A tyrosine sat at the heart of the binding site on this Myb/SANT-like domain-containing protein from cotton (Gossypium). Loops lay to one side of it, and to the other ran a helix bearing an exposed phenylalanine. An 80-residue minibinder spanned this surface with two helices. Every structure and outcome described here was computed, and none was measured in an experiment.

Target sequence: MLEKVLPHAMLKAKPNFESRIRKLKRDWAIVYDMLSGKYNGSFGWDEYRQMVVAEDAVWNSYIRSHKVAGQFRHRSFPYYDQLTSIYAKD

Starting binder: MTEEHVEDLEDYMKKLLIMLAAIRGQAELIKKIIRTYREGGISDEEAIRDLTPEIEQLKELVESAREFILAMLGVLAEAS

The predicted pose of the binder on its target:
Amino acid sequence: MLEKVLPHAMLKAKPNFESRIRKLKRDWAIVYDMLSGKYNGSFGWDEYRQMVVAEDAVWNSYIRSHKVAGQFRHRSFPYYDQLTSIYAKD
Amino acid sequence: MTEEHVEDLEDYMKKLLIMLAAIRGQAELIKKIIRTYREGGISDEEAIRDLTPEIEQLKELVESAREFILAMLGVLAEAS
């Protein structure tokens, strides 16, 4: 088998871009679940900052059973509106 | 071109559209930071600190979208 030095961009892109799509969808679903109102609507969406917002007590209670959601407590998710038009489409 | 090639193109295009949606969202956030700076809401230092990681993220998203385009071209080359 001829071993070639693959361009760094090719090696980086092939394994990474499938995982990037899965991560975007996973992250979108986490934010969507917080904002869907099934947890009494205690989470809001700040359109300007592109962030989930809530009181500390709400975050503390929710994270106890939804650990991965904690990543959005202090981080924007600027993909939410655009991805909702894709993933929430029936 | 085979049915498998067509399915691969459709799949890559779907994923590219998802990446383009993410790129749009990233760009809109960057625009808001620039606007805040122009309106005097943050200092030069704060603007550079806030914009740098967001522009780096935009670069990463664009690089991923480029790879989907290259993959689609690869399918066409295989089919030809």

At the start, the binder's Ala22, Gln26, Gln57 and Leu61 surrounded that tyrosine, Tyr79, while its Tyr12, Glu67 and Phe68 met the phenylalanine, Phe17. Each mutant was made from the best binder so far, called the working design, and compared with it.

## Lys32Val

Lys32Val gave a far poorer predicted binder. On the binder's first helix, Lys32 had hydrogen-bonded to the backbone of the target's Glu47, lain against Tyr48 and bonded to that residue through its own backbone. With valine, no reliable binding arrangement emerged. A short, nonpolar side chain probably could not replace lysine's reach toward this loop.

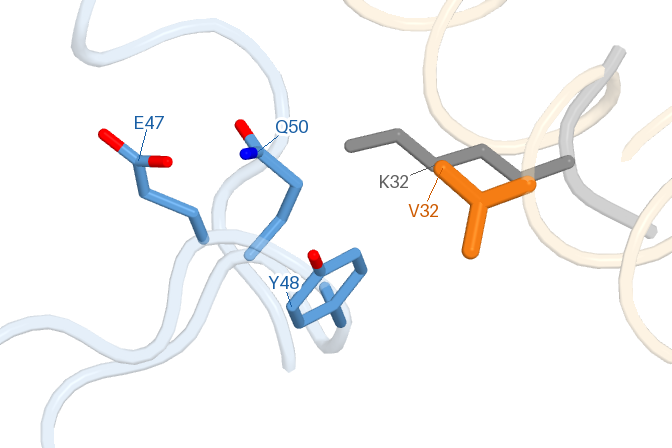
Lys32Val near the target's Glu47, Tyr48 and Gln50, with the old side chain gray, the new one orange and target residues blue. Each close-up shows one of several predicted models, with close polar atoms joined by dashes; the text goes by what most predictions agree on, which may be fewer bonds.

## Gln57Arg

Predicted affinity was higher with Gln57Arg, on the second helix. Glutamine had hydrogen-bonded to the target's Tyr79, whereas arginine bonded to Ser76 and rested against Arg75. The binder's Glu54 also gained a hydrogen bond to Ser76, while its Arg24 lost contact with the target's Gln82. The new loop contacts apparently outweighed the cost of bringing like charges together. This mutant became the working design.

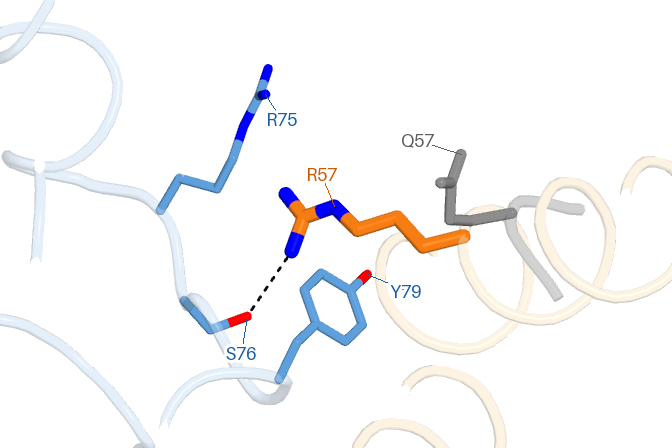
Gln57Arg with the target's Arg75, Ser76 and Tyr79.

## Leu29Phe

The Leu29Phe mutant ranked lower. Leucine had sat against the target's Gln50 and Pro78, and phenylalanine kept both while also reaching Arg49 and Ser76. However, the binder's Arg57 no longer rested on the target's Arg75, so the larger ring may have disturbed a useful fit nearby.

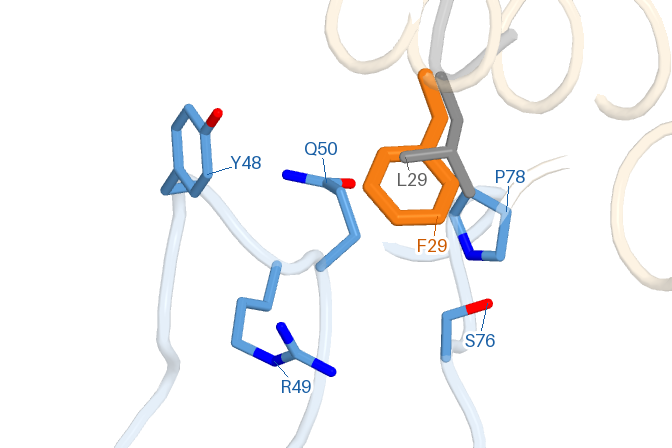
Leu29Phe among the target's Arg49, Gln50, Ser76 and Pro78.

## Ala22Trp

Ala22Trp was predicted to destabilize the complex severely. Alanine's methyl group had been tucked against the target's Tyr79, and the tryptophan mutant could not be placed on the target with confidence. The first helix likely passed too close here to admit a bulky ring.

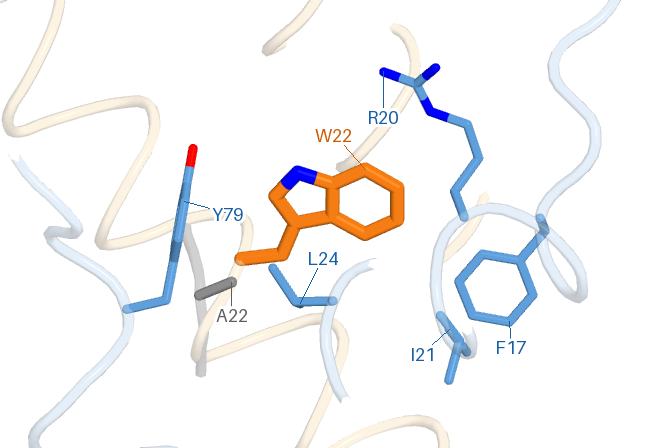
Ala22Trp with the target's Ile21, Leu24 and Tyr79.

## Glu54Met

With Glu54Met, predicted affinity fell sharply. Glu54 had hydrogen-bonded to the target's Ser76, and the mutant yielded no dependable model of the complex. Methionine is similar in length but a poor hydrogen-bond partner, which suggests that the polar tip was what mattered.

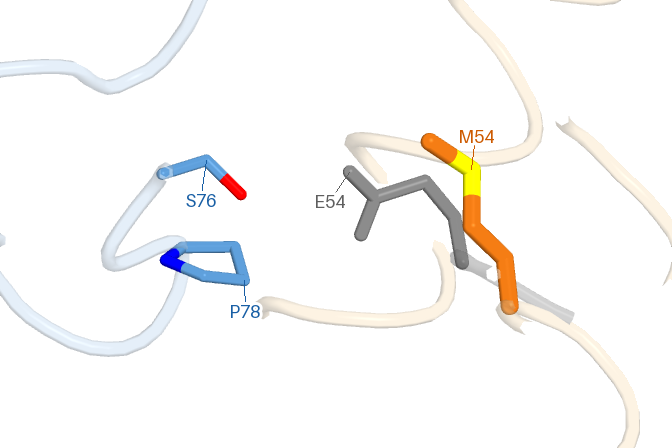
Glu54Met beside the target's Ser76 and Pro78.

## Ala22Leu

Ala22Leu ranked far below the working design. As with tryptophan, replacing the methyl group next to the target's Tyr79 left the binder's placement uncertain. Leucine usually suits both helices and aromatic neighbours, so its size was the likely problem.

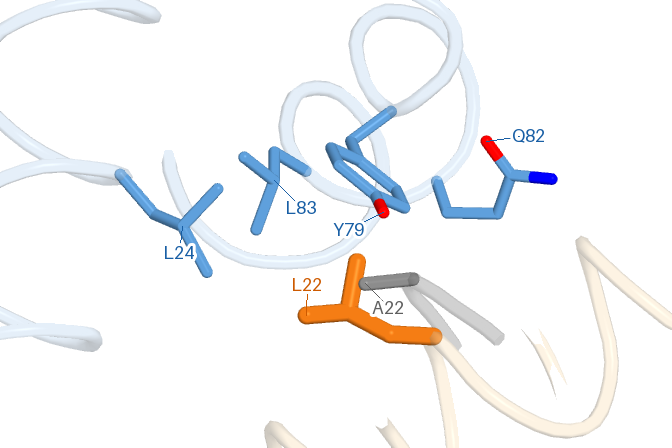
Ala22Leu with the target's Leu24, Tyr79, Gln82 and Leu83.

## Val75Ile

Val75Ile left predicted affinity essentially unchanged, and valine was kept. Near the end of the binder's second helix, neither side chain made lasting contact with the target, so the extra carbon presumably had little to act on.

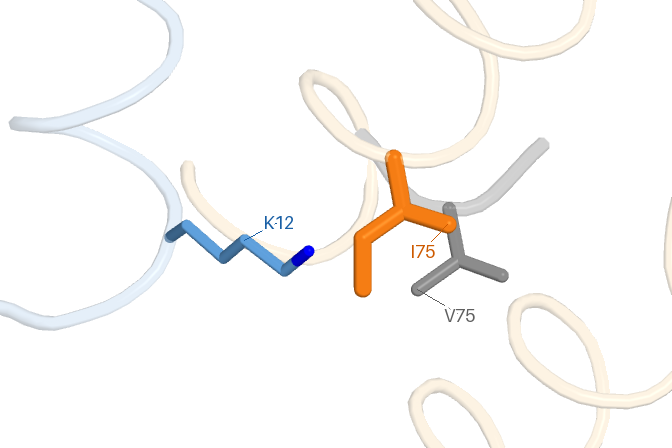
Val75Ile shown with the target's Lys12.

## Glu67Leu

The Glu67Leu edit was expected to hurt. Glutamate had lain against the target's Phe17, whereas leucine only grazed that ring and Ala13. The binder's Ala22 gained contact with the target's Leu24, but apparently not enough to compensate. Though more hydrophobic, the branched leucine may have been a poorer shape for this spot.

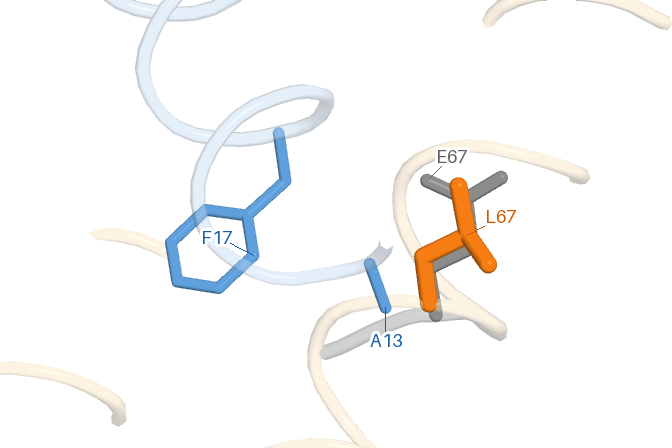
Glu67Leu near the target's Ala13 and Phe17.

## Asp11Arg

Asp11Arg ranked about level with the working design and was not carried forward. Aspartate had placed a negative charge near the target's Glu18. Arginine removed that pairing but scarcely reached the glutamate, and elsewhere the binder's Glu60 formed a salt bridge with the target's Arg20. The contacts did not explain why these favorable-looking changes brought no gain.

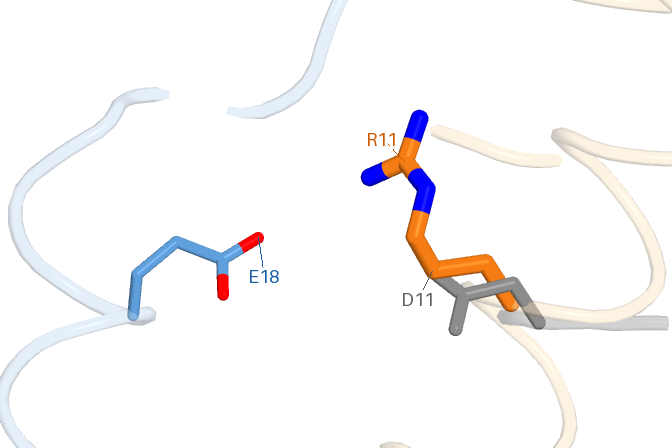
Asp11Arg and the target's Glu18.

## Gln26Leu

Gln26Leu was neither a better nor a poorer predicted binder, so glutamine stayed. It had both touched and hydrogen-bonded to the target's Tyr79, while leucine leaned on Pro78 instead. The new nonpolar contact may have roughly repaid what was lost.

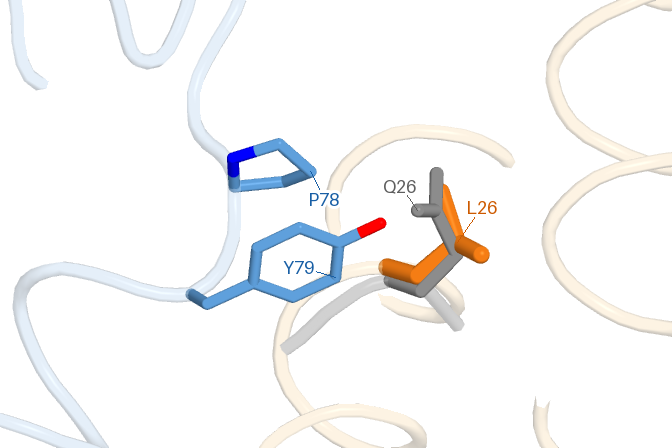
Gln26Leu beside the target's Pro78 and Tyr79.

## Glu60Gly

Predicted affinity was lower for Glu60Gly. In the working design, Glu60 had only brushed the target's Arg20, and glycine hydrogen-bonded to it through the backbone. Losing a negative charge near the arginine, or loosening the helix with a flexible residue, could have cost more than that bond returned.

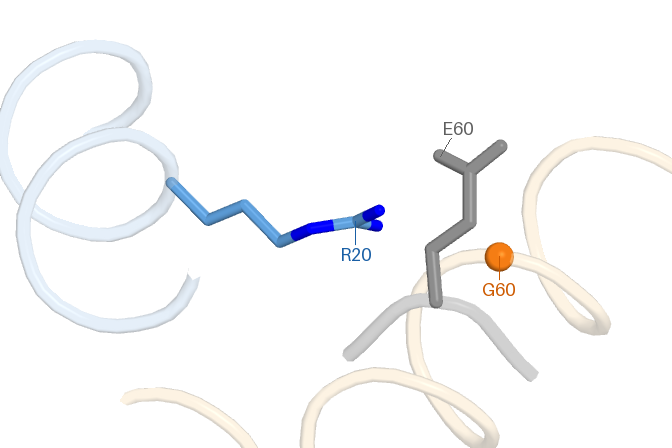
Glu60Gly with the target's Arg20.

## Gln26Asp

Gln26Asp made a much poorer predicted binder. Glutamine's hydrogen bond to the target's Tyr79 disappeared, and aspartate made only glancing contact with that ring and Pro78. Farther away, the binder's Tyr12 and Lys15 came off the target's Phe17 and Ile21 respectively, although its Ile18 reached Tyr87. Since leucine had been tolerated, the likelier trouble was a short, charged group beside nonpolar rings, more than the missing bond alone.

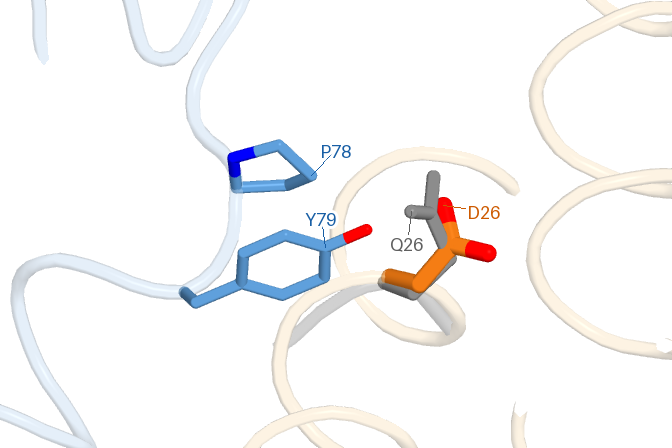
Gln26Asp next to the target's Pro78 and Tyr79.

## Tyr12Val

Tyr12Val was predicted to destabilize the complex. Tyrosine had rested on the target's Phe17, but valine met Pro7 and Met10 as the binder shifted. The binder's Ile18, Met19 and Ala22 gained contacts, while its Glu67 lost the target's Phe17 and its Phe68 lost Ile21. The large side chain at position 12 may have helped set the binder's orientation.

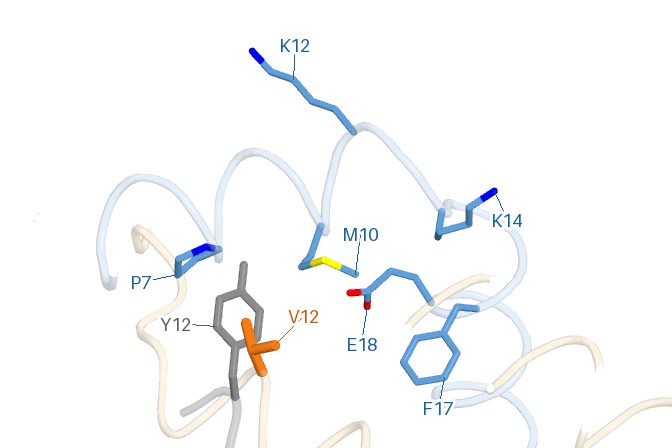
Tyr12Val with the target's Pro7, Met10, Lys14 and Phe17.

## Glu60Asp

Glu60Asp made no real difference to the ranking and was not kept. Like glutamate, aspartate just skimmed the target's Arg20, and the binder's Leu29 added a contact with the target's Arg49. Taken with the glycine result, this suggested that having an acidic side chain mattered more than its exact length.

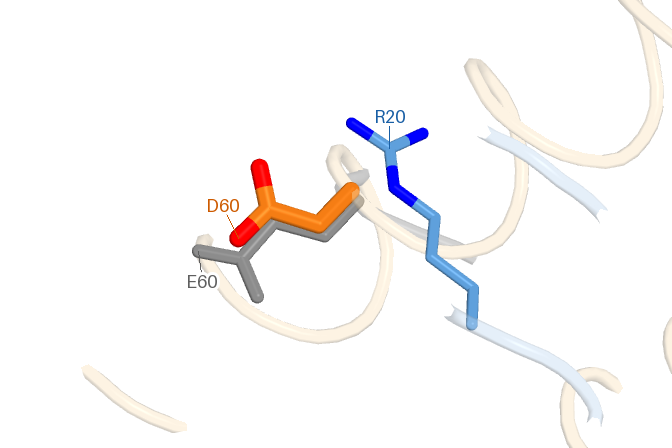
Glu60Asp near the target's Arg20.

## Phe68Gly

Phe68Gly produced a far better predicted binder. Phe68 had pressed against the target's Phe17, Glu18 and Ile21, whereas glycine hardly reached Phe17. With the ring gone, the binder's Lys15, Leu16 and Met19 all settled against Phe17, though its Glu67 stopped packing there. The bulky side chain had plausibly kept the first helix from closing around the target's ring. This mutant, which also carried Gln57Arg, became the working design.

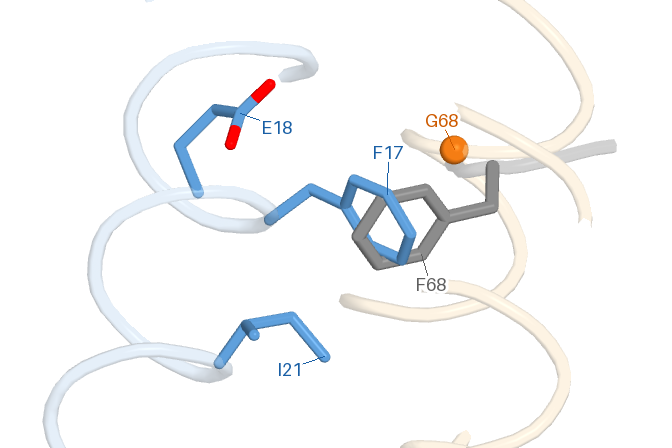
Phe68Gly with the target's Phe17, Glu18 and Ile21.

## Ile18Met

The Ile18Met mutant ranked lower. Isoleucine had nestled among the target's Ile21, Ile86 and Tyr87. Methionine kept Ile21 and Tyr87 but traded Ile86 for Lys25 and Leu83, and the binder's Ala71 picked up the target's Lys14. A compact, branched side chain may have filled this hydrophobic patch better than a long, flexible one.

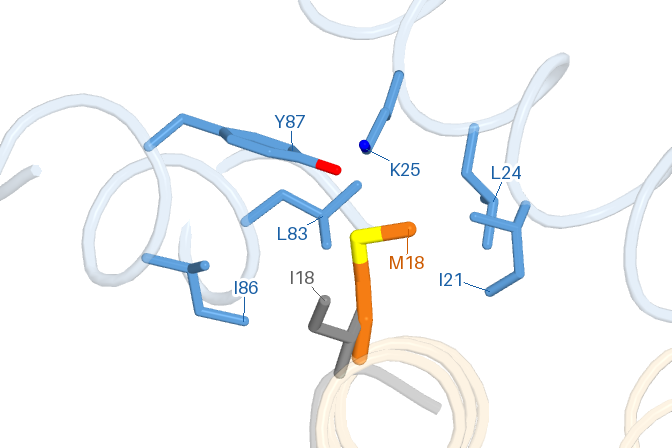
Ile18Met among the target's Ile21, Lys25, Leu83, Ile86 and Tyr87.

## Ala22Ile

Ala22Ile was expected to hurt badly. Alanine had fitted against the target's Leu24 and Tyr79, while isoleucine touched Tyr79 and Leu83. The binder's Leu16 lost the target's Phe17, its Ile18 lost Ile21, and its Gln26 lost the hydrogen bond to Tyr79, although its Asp50 gained one to Tyr48. Extra bulk probably wedged the first helix out of place, in keeping with the tryptophan and leucine results.

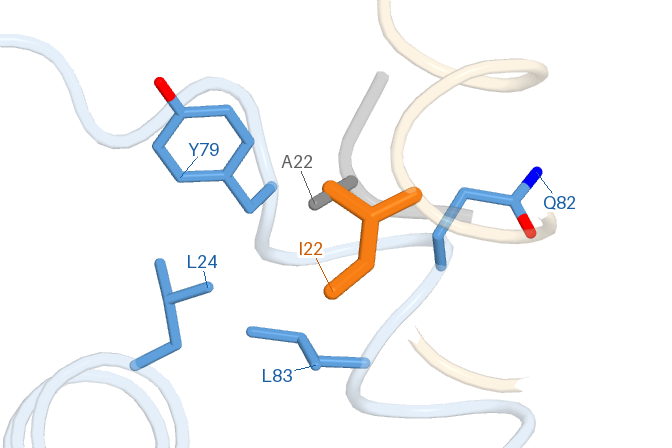
Ala22Ile with the target's Leu24, Tyr79, Gln82 and Leu83.

## What this target wants

The best design overall was Gln57Arg/Phe68Gly, which ranked far above the start and had a confidently modelled interface.

Final binder: MTEEHVEDLEDYMKKLLIMLAAIRGQAELIKKIIRTYREGGISDEEAIRDLTPEIERLKELVESAREGILAMLGVLAEAS

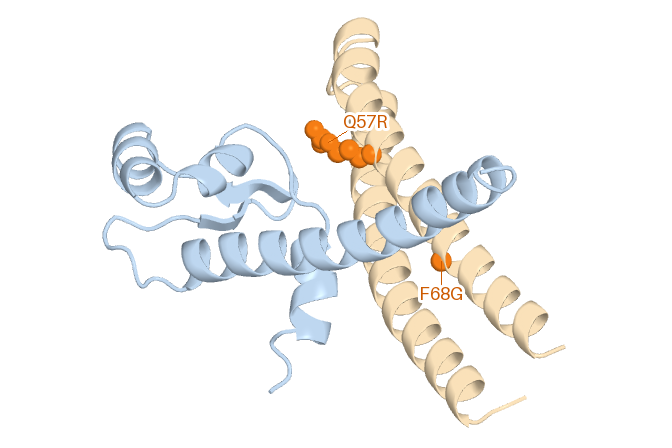
The whole final complex, with the target pale blue, the binder pale orange and the Gln57Arg/Phe68Gly positions as orange spheres.

The predictions favored a close nonpolar fit along the binder's first helix: alanine at 22 against the target's Leu24 and Tyr79, isoleucine at 18 among Ile21, Ile86 and Tyr87, and leucine at 29 on Pro78. Position 26 accepted glutamine or leucine. Glycine at 68 appeared to leave room for the binder's Lys15, Leu16 and Met19 to gather around the target's Phe17, with tyrosine at 12 and glutamate at 67 preferred nearby.

Around that core, the predictions favored polar side chains: lysine at 32 for the target's Glu47 and Tyr48, glutamate at 54 and arginine at 57 for Ser76, and either acidic residue at 60 near Arg20. They argued most strongly against bulk at 22, phenylalanine at 68, aspartate at 26, and nonpolar replacements for the hydrogen-bonding residues at 32 and 54.